Q: What are the two sequences?

A: The target is a DUF4942 domain-containing protein from Enterobacteriaceae, possibly just one domain of it: MDNVISTFQHLHASKNETFVTGIIDVFRKLSWDYKTNNPCRLGKKIILEGVLSINVSRNRYASVRTNAQNWINDLARAFCLIDKKNVPDSRIAEGSQYRDFINLNSYTLNGVFTCEWFTIKSFWKGSAHVTFTRPDLVDKINEIVASRYPDALPSRV

The starting design is an 88-residue helical minibinder: SLSPEDQVLKLMLRFQMSVQVDIVLDILNSDGPISSEQKKKIAMVLNILSFYGGVDVSKLFDKNGKFDRKKMKKAAKKFQKKLKKLFQ

Predicted structure:
């Protein structure tokens, strides 16, 4: 039987779980299959793939994909809530600021985007390296996950 | 209604799931064969879809039980829209 079908049949029998609990179960299964950081635990740095669209016409240039803009907004919003700060309007939030930064640097990808919570270095393969500048807040986020869902963190190897 | 800790947890889960669903959509948009590693990523999307209860998985396979890329892509895009609304 196809692994995809059998995996779904097994998990579909698990009824009555909340959305959050169900997502935690999925995260446990994902923890070692990706090149990025553990999905449930943030390190000092994470690598996001598929952040930039790379266009080649007369000259190579980059733009931020709308989905990636939203990912960056969500990440920053989590830090805002932990630090007890106002969440900015989406039009001026960190994802939009990053998009505007890339638009100004679209032909070179020079420079590093900086906001209060993290920096983002962008690469021509379309990836972005997000380095957190507030390790105290990263620790708080990881503690929330560990305290509410202790099984969400993978075993260390 | 949600505590600040619960709000942070929901945002982090939305962030991570949105990133993972996008990876699956990139796989489905390619025309190449699907590797065993890519099948693991697709199984993750199916798990997410089943927890929402909004996708009949039998509709994601053709008459021969083979994986249907177009139907899975549509289901994954529908799930992305649900994730955007989850904490609105």

Q: What is the site like?

A: It is largely helical and hydrophobic, including the target's F27, W71, L75, A78, L81, I82 and I144, with I46 and L48 on strands. Charged residues include R65, D74, R77 and R148. The binder lays its first helix along this surface. No design here has been made or tested, so all structures and outcomes are predictions.

Q: The first step is E5M+K40L. The binder's E5 lies against the target's I144, and K40 has no lasting contact. What happens?

A: Predicted binding is reduced. M5 still meets I144 and L40 finds no partner, so the added hydrophobicity seems to buy little. The binder also moves, and its L13 loses the target's F27.

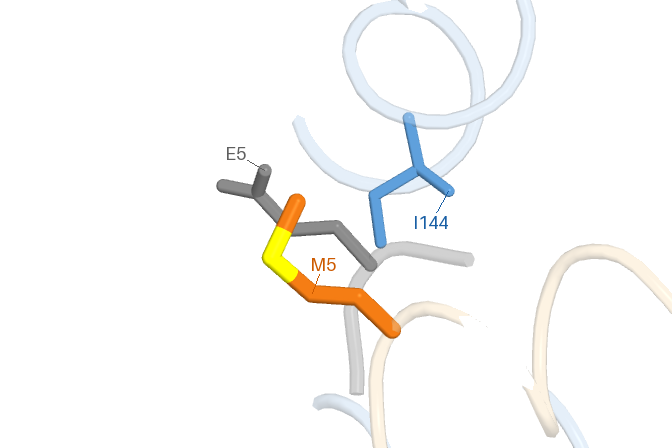
E5M beside the target's I144, with the old side chain gray, the new one orange and target residues blue. These views use one predicted model apiece and draw its polar contacts as dashes; only those that persist from model to model count as bonds in the text.

Q: What about L11P+F15K+E37D? L11 touches the target's R77 and A78, F15 sits among I46, L48, W71 and L75, and E37 makes no regular contact.

A: The variant underperforms badly in silico and cannot be placed reliably. Proline probably disrupts the helix, and lysine would put a charge in a hydrophobic pocket, but their effects are not separable.

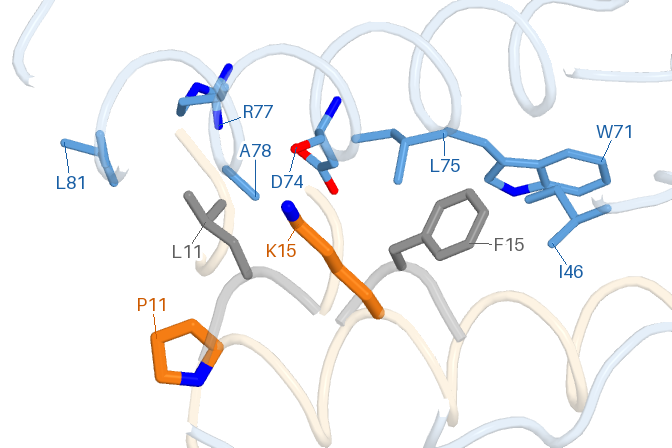
F15K and L11P, overlaid on the earlier pose, near the target's I46, W71, L75, R77 and A78.

Q: F15Y+S50Q changes that same phenylalanine, plus a serine with no stable target contact. How does it fare?

A: It is a far poorer predicted binder, with an uncertain position. The pocket may lack room or a partner for tyrosine's hydroxyl, though S50Q could contribute.

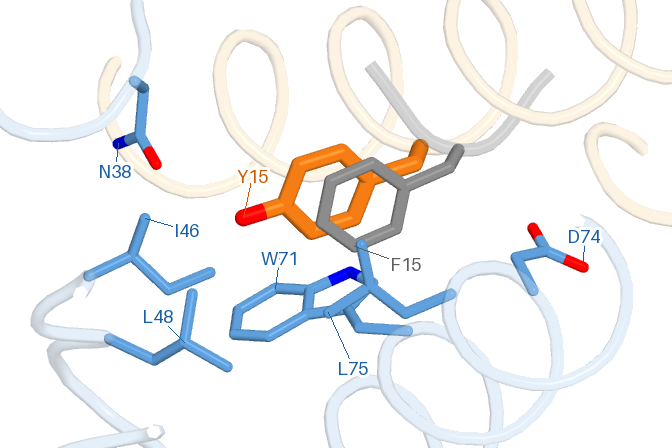
F15Y with the target's I46, L48, W71 and L75.

Q: And M12F+L13I+F15V? Besides F15 in its pocket, M12 contacts the target's L42, L75, A78 and I141, and L13 contacts I23, I24 and F27.

A: Predicted binding is reduced, and no dependable pose emerges. Valine would leave much of the pocket empty, and both it and isoleucine are β-branched, which suits helices less well. No single mutation can be blamed.

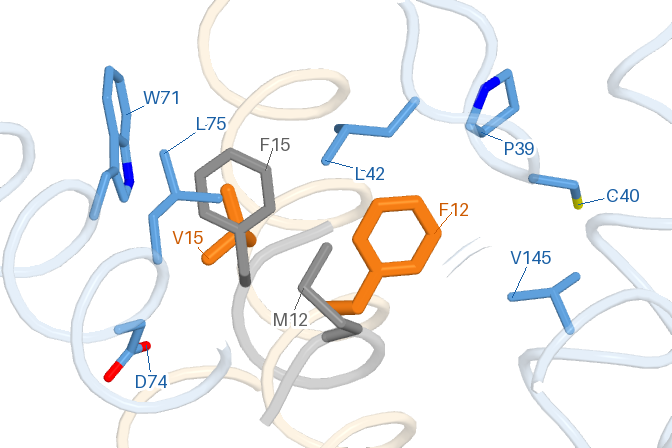
M12F and F15V near the target's P39, L42, W71 and L75.

Q: V8 rests against the target's L81, I82 and I144. What does V8L do?

A: It underperforms in silico. L8 keeps I144 but trades L81 and I82 for A78 and I141. The longer side chain probably fits this spot less comfortably than valine.

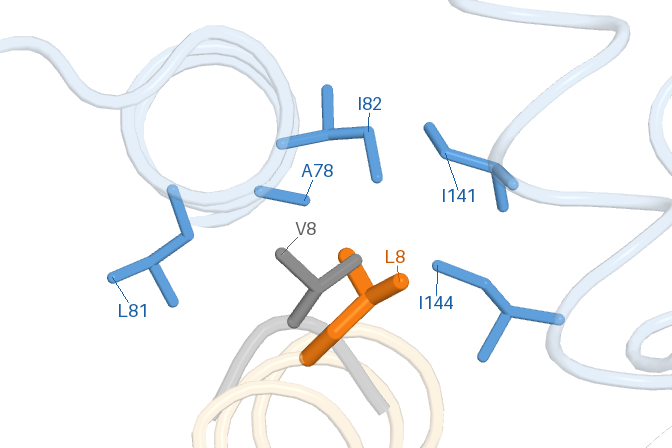
V8L among the target's A78, L81, I82, I141 and I144.

Q: Q80, on the binder's third helix, only grazes the target's N67. What comes of Q80K?

A: Predicted binding is improved, and this becomes the running best. K80 also just brushes N67, so its own contacts don't explain the gain. The binder resettles: its L9 reaches R148, and its D22 gives up a salt bridge to R65 while nestling against N67 and hydrogen-bonding to W71.

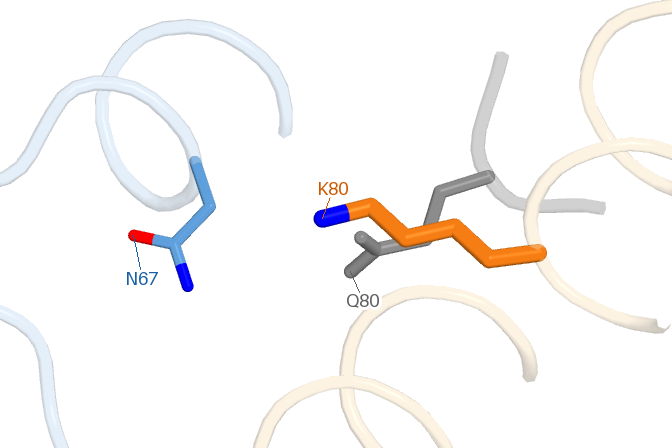
Q80K beside the target's N67.

Q: Next is F15L+D26H+F79W. F15 occupies its pocket, D26 now forms a salt bridge with the target's R65, and F79 skims F19. What is the result?

A: This is a much poorer predicted binder than the running best, without a trustworthy pose. Leucine lacks the ring that lay against W71, and histidine gives up the negative charge facing R65. Either could matter, as could the bulkier W79.

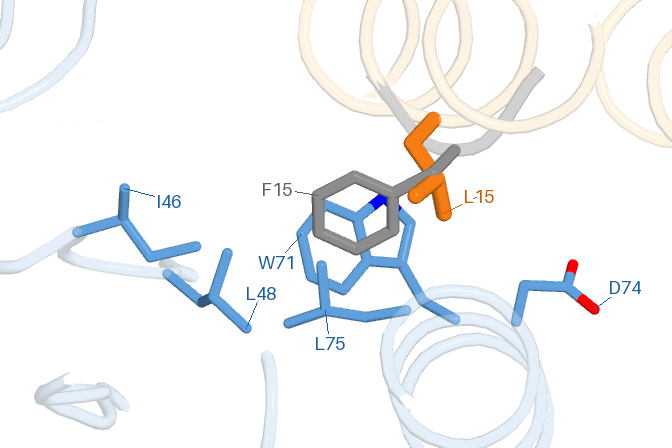
F15L with the target's I46, L48, W71 and L75.

Q: How about K10Y+V19Y? K10 has no consistent partner, while V19 touches the target's L48 and W71.

A: Predicted binding is essentially unchanged, so neither mutation is kept. Y10 meets the target's V4 and F8, and Y19 retains valine's partners while hydrogen-bonding to the E49 backbone. The binder shifts, and the new contacts may simply offset the cost of accommodating the rings.

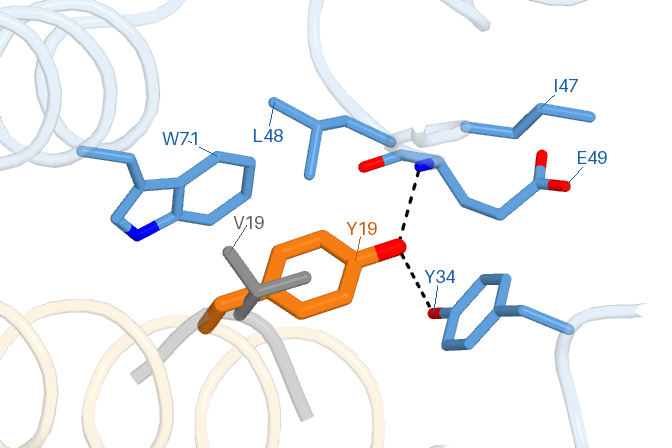
V19Y near the target's L48, E49 and W71.

Q: What does F15H do alone, replacing the ring among the target's I46, L48, W71 and L75?

A: Predicted binding is sharply reduced, and the binder's placement becomes unreliable. This isolates position 15. Histidine is aromatic but smaller and polar, so the pocket apparently wants a full-sized, nonpolar ring. That fits the tyrosine, leucine, valine and lysine variants too.

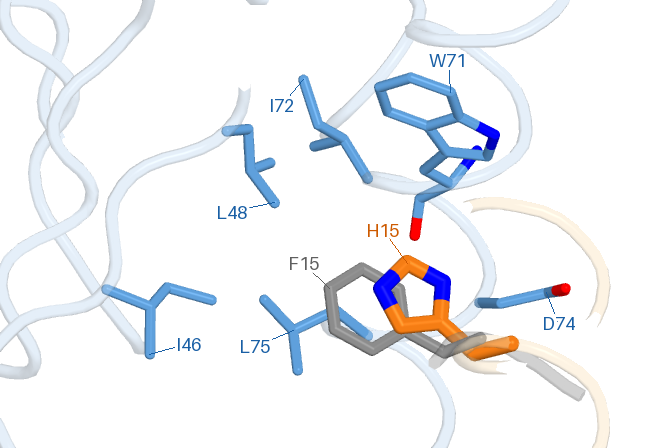
F15H, overlaid on the earlier pose, with the target's I46, L48, W71 and L75.

Q: In the running best, Y52 on the second helix lies against the target's G22. What about Y52F?

A: The two perform about equally in silico, and tyrosine stays. F52 touches the target's F8, F19, G22, I23 and V26. The hydroxyl seems dispensable here, and wider contact need not mean tighter predicted binding.

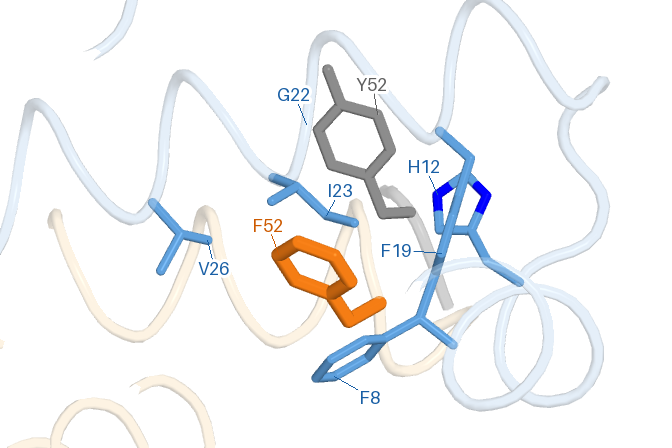
Y52F, with the old binder overlaid on the new pose, near the target's F8, F19, G22, I23 and V26.

Q: V8F returns to the valine beside the target's L81, I82 and I144. How does it compare?

A: It underperforms by a wide margin in silico. F8 contacts A78, I82 and I141, losing L81 and I144, and the binder is displaced. Together with V8L, this suggests a tight space where more bulk costs more.

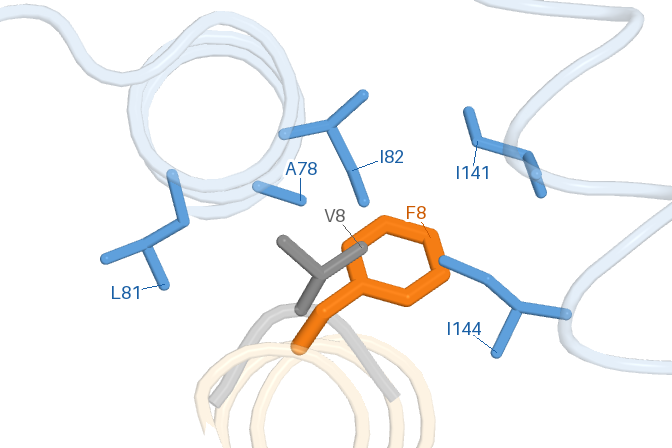
V8F among the target's A78, L81, I82, I141 and I144.

Q: What of D22N+F79L? D22 touches the target's N67 and hydrogen-bonds to W71, and F79 lightly contacts F19.

A: The result is a poorer predicted binder. In an altered pose, N22 hydrogen-bonds to N67 instead of W71, and L79 has no persistent contact. Losing the negative charge near the target's R65 may hurt, but so may losing the ring at 79.

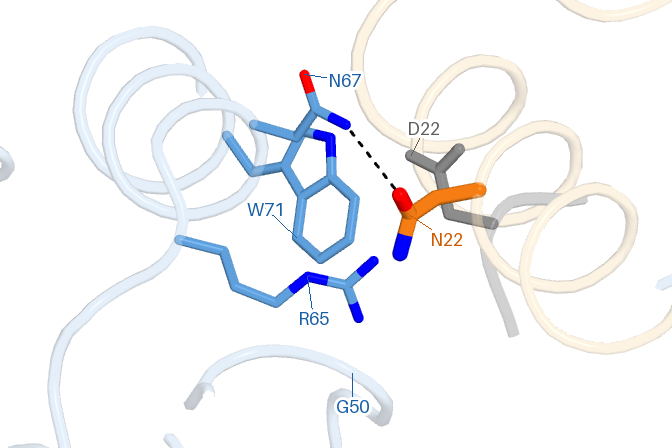
D22N near the target's R65, N67 and W71.

Q: Consider K10L+I23N. The binder's K10 has no regular partner, and its I23 only brushes the target's E49. What happens?

A: This variant outperforms the running best in silico and replaces it. N23 hydrogen-bonds to the E49 backbone, while L10 makes no lasting contact. The binder adjusts, bringing its Y52 to the target's V26. An amide plausibly suits that loop backbone better than isoleucine, though neither mutation is isolated.

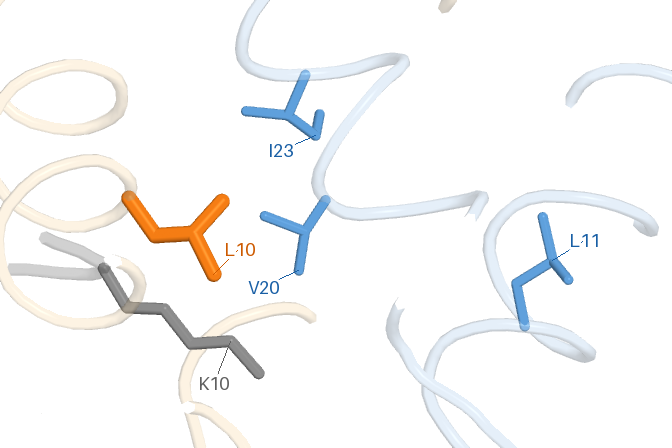
K10L near the target's L11, V20 and I23.

Q: And L10R+M12F+F51N? M12 touches the target's L42, L75 and A78, while L10 and F51 have no stable contacts.

A: Predicted binding is about the same, and the running best stands. F12 reaches P39, C40, L42, I141 and V145, R10 grazes V20, and N51 stays unengaged. As the binder moves, its L13 loses F27 and its Y52 loses a hydrogen bond to the G22 backbone, so gains and losses may cancel. Position 12 can evidently hold a ring.

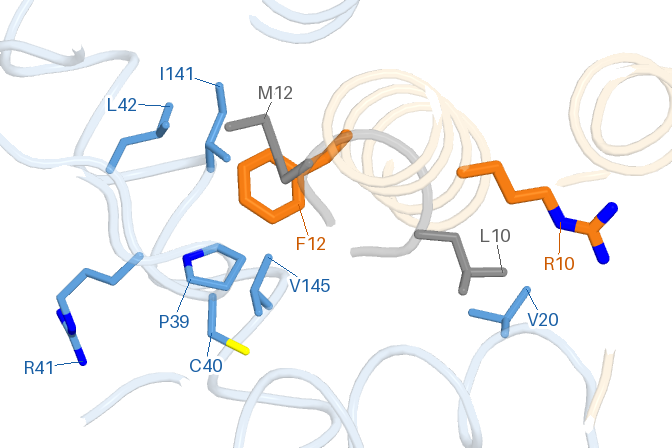
M12F and L10R near the target's V20, P39, L42, I141 and V145.

Q: What about P4I+M12L+M44V? M12 again contacts the target's L42, L75 and A78, while P4 and M44 lack steady partners in the running best.

A: It is a better predicted binder, and all three mutations are kept. I4 meets the target's L81 and V44 meets L30, while L12 retains only A78. The binder's E5 also gains a salt bridge to R148, and its Q16 reaches W32. Added hydrophobic contact at the edges may help, but the credit cannot be divided.

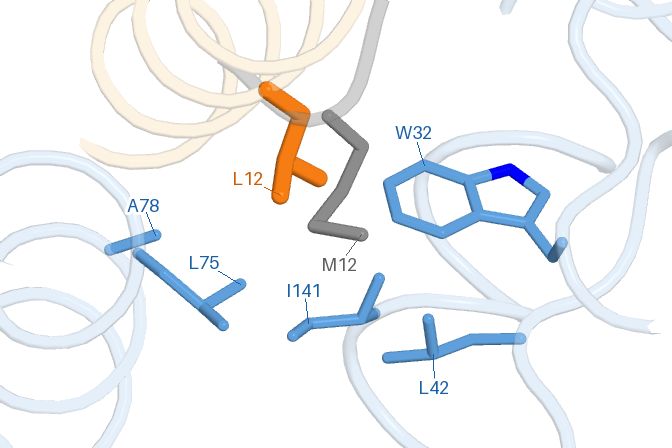
M12L with the target's W32, L42, L75, A78 and I141.

Q: Which design is best overall?

A: That one, combining P4I+K10L+M12L+I23N+M44V+Q80K. Its predicted binding is greatly improved over the start, and its interface is modelled with confidence: SLSIEDQVLLLLLRFQMSVQVDNVLDILNSDGPISSEQKKKIAVVLNILSFYGGVDVSKLFDKNGKFDRKKMKKAAKKFKKKLKKLFQ

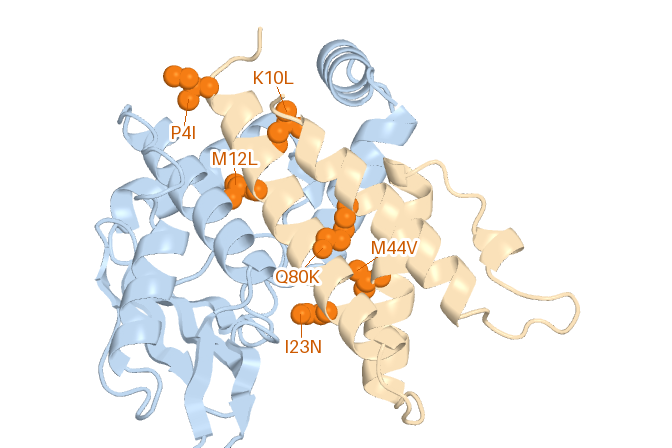
The final complex, with the target pale blue, the binder pale orange and side chains that differ from the start as orange spheres.

Q: What does this target want from a binder?

A: The predictions favor a hydrophobic helix face with phenylalanine at 15, enclosed by the target's W32, I46, L48, W71 and L75, and a compact valine at 8 against L81 and I82. Leucines at 9, 11, 12 and 13 fill out that face, although 12 accepts other hydrophobic shapes. I4 and V44 extend it, and either tyrosine or phenylalanine serves at 52.

Around the rim, the favored design pairs charges: the binder's E5 and D6 with R148, R14 with D74, and D26 with R65. Its D22 hydrogen-bonds to N67 and W71, K80 to N67, and N23 to the E49 backbone. The predictions argue against replacing F15 or enlarging V8 and, less certainly, against proline within the first helix or removing the acids at 22 and 26.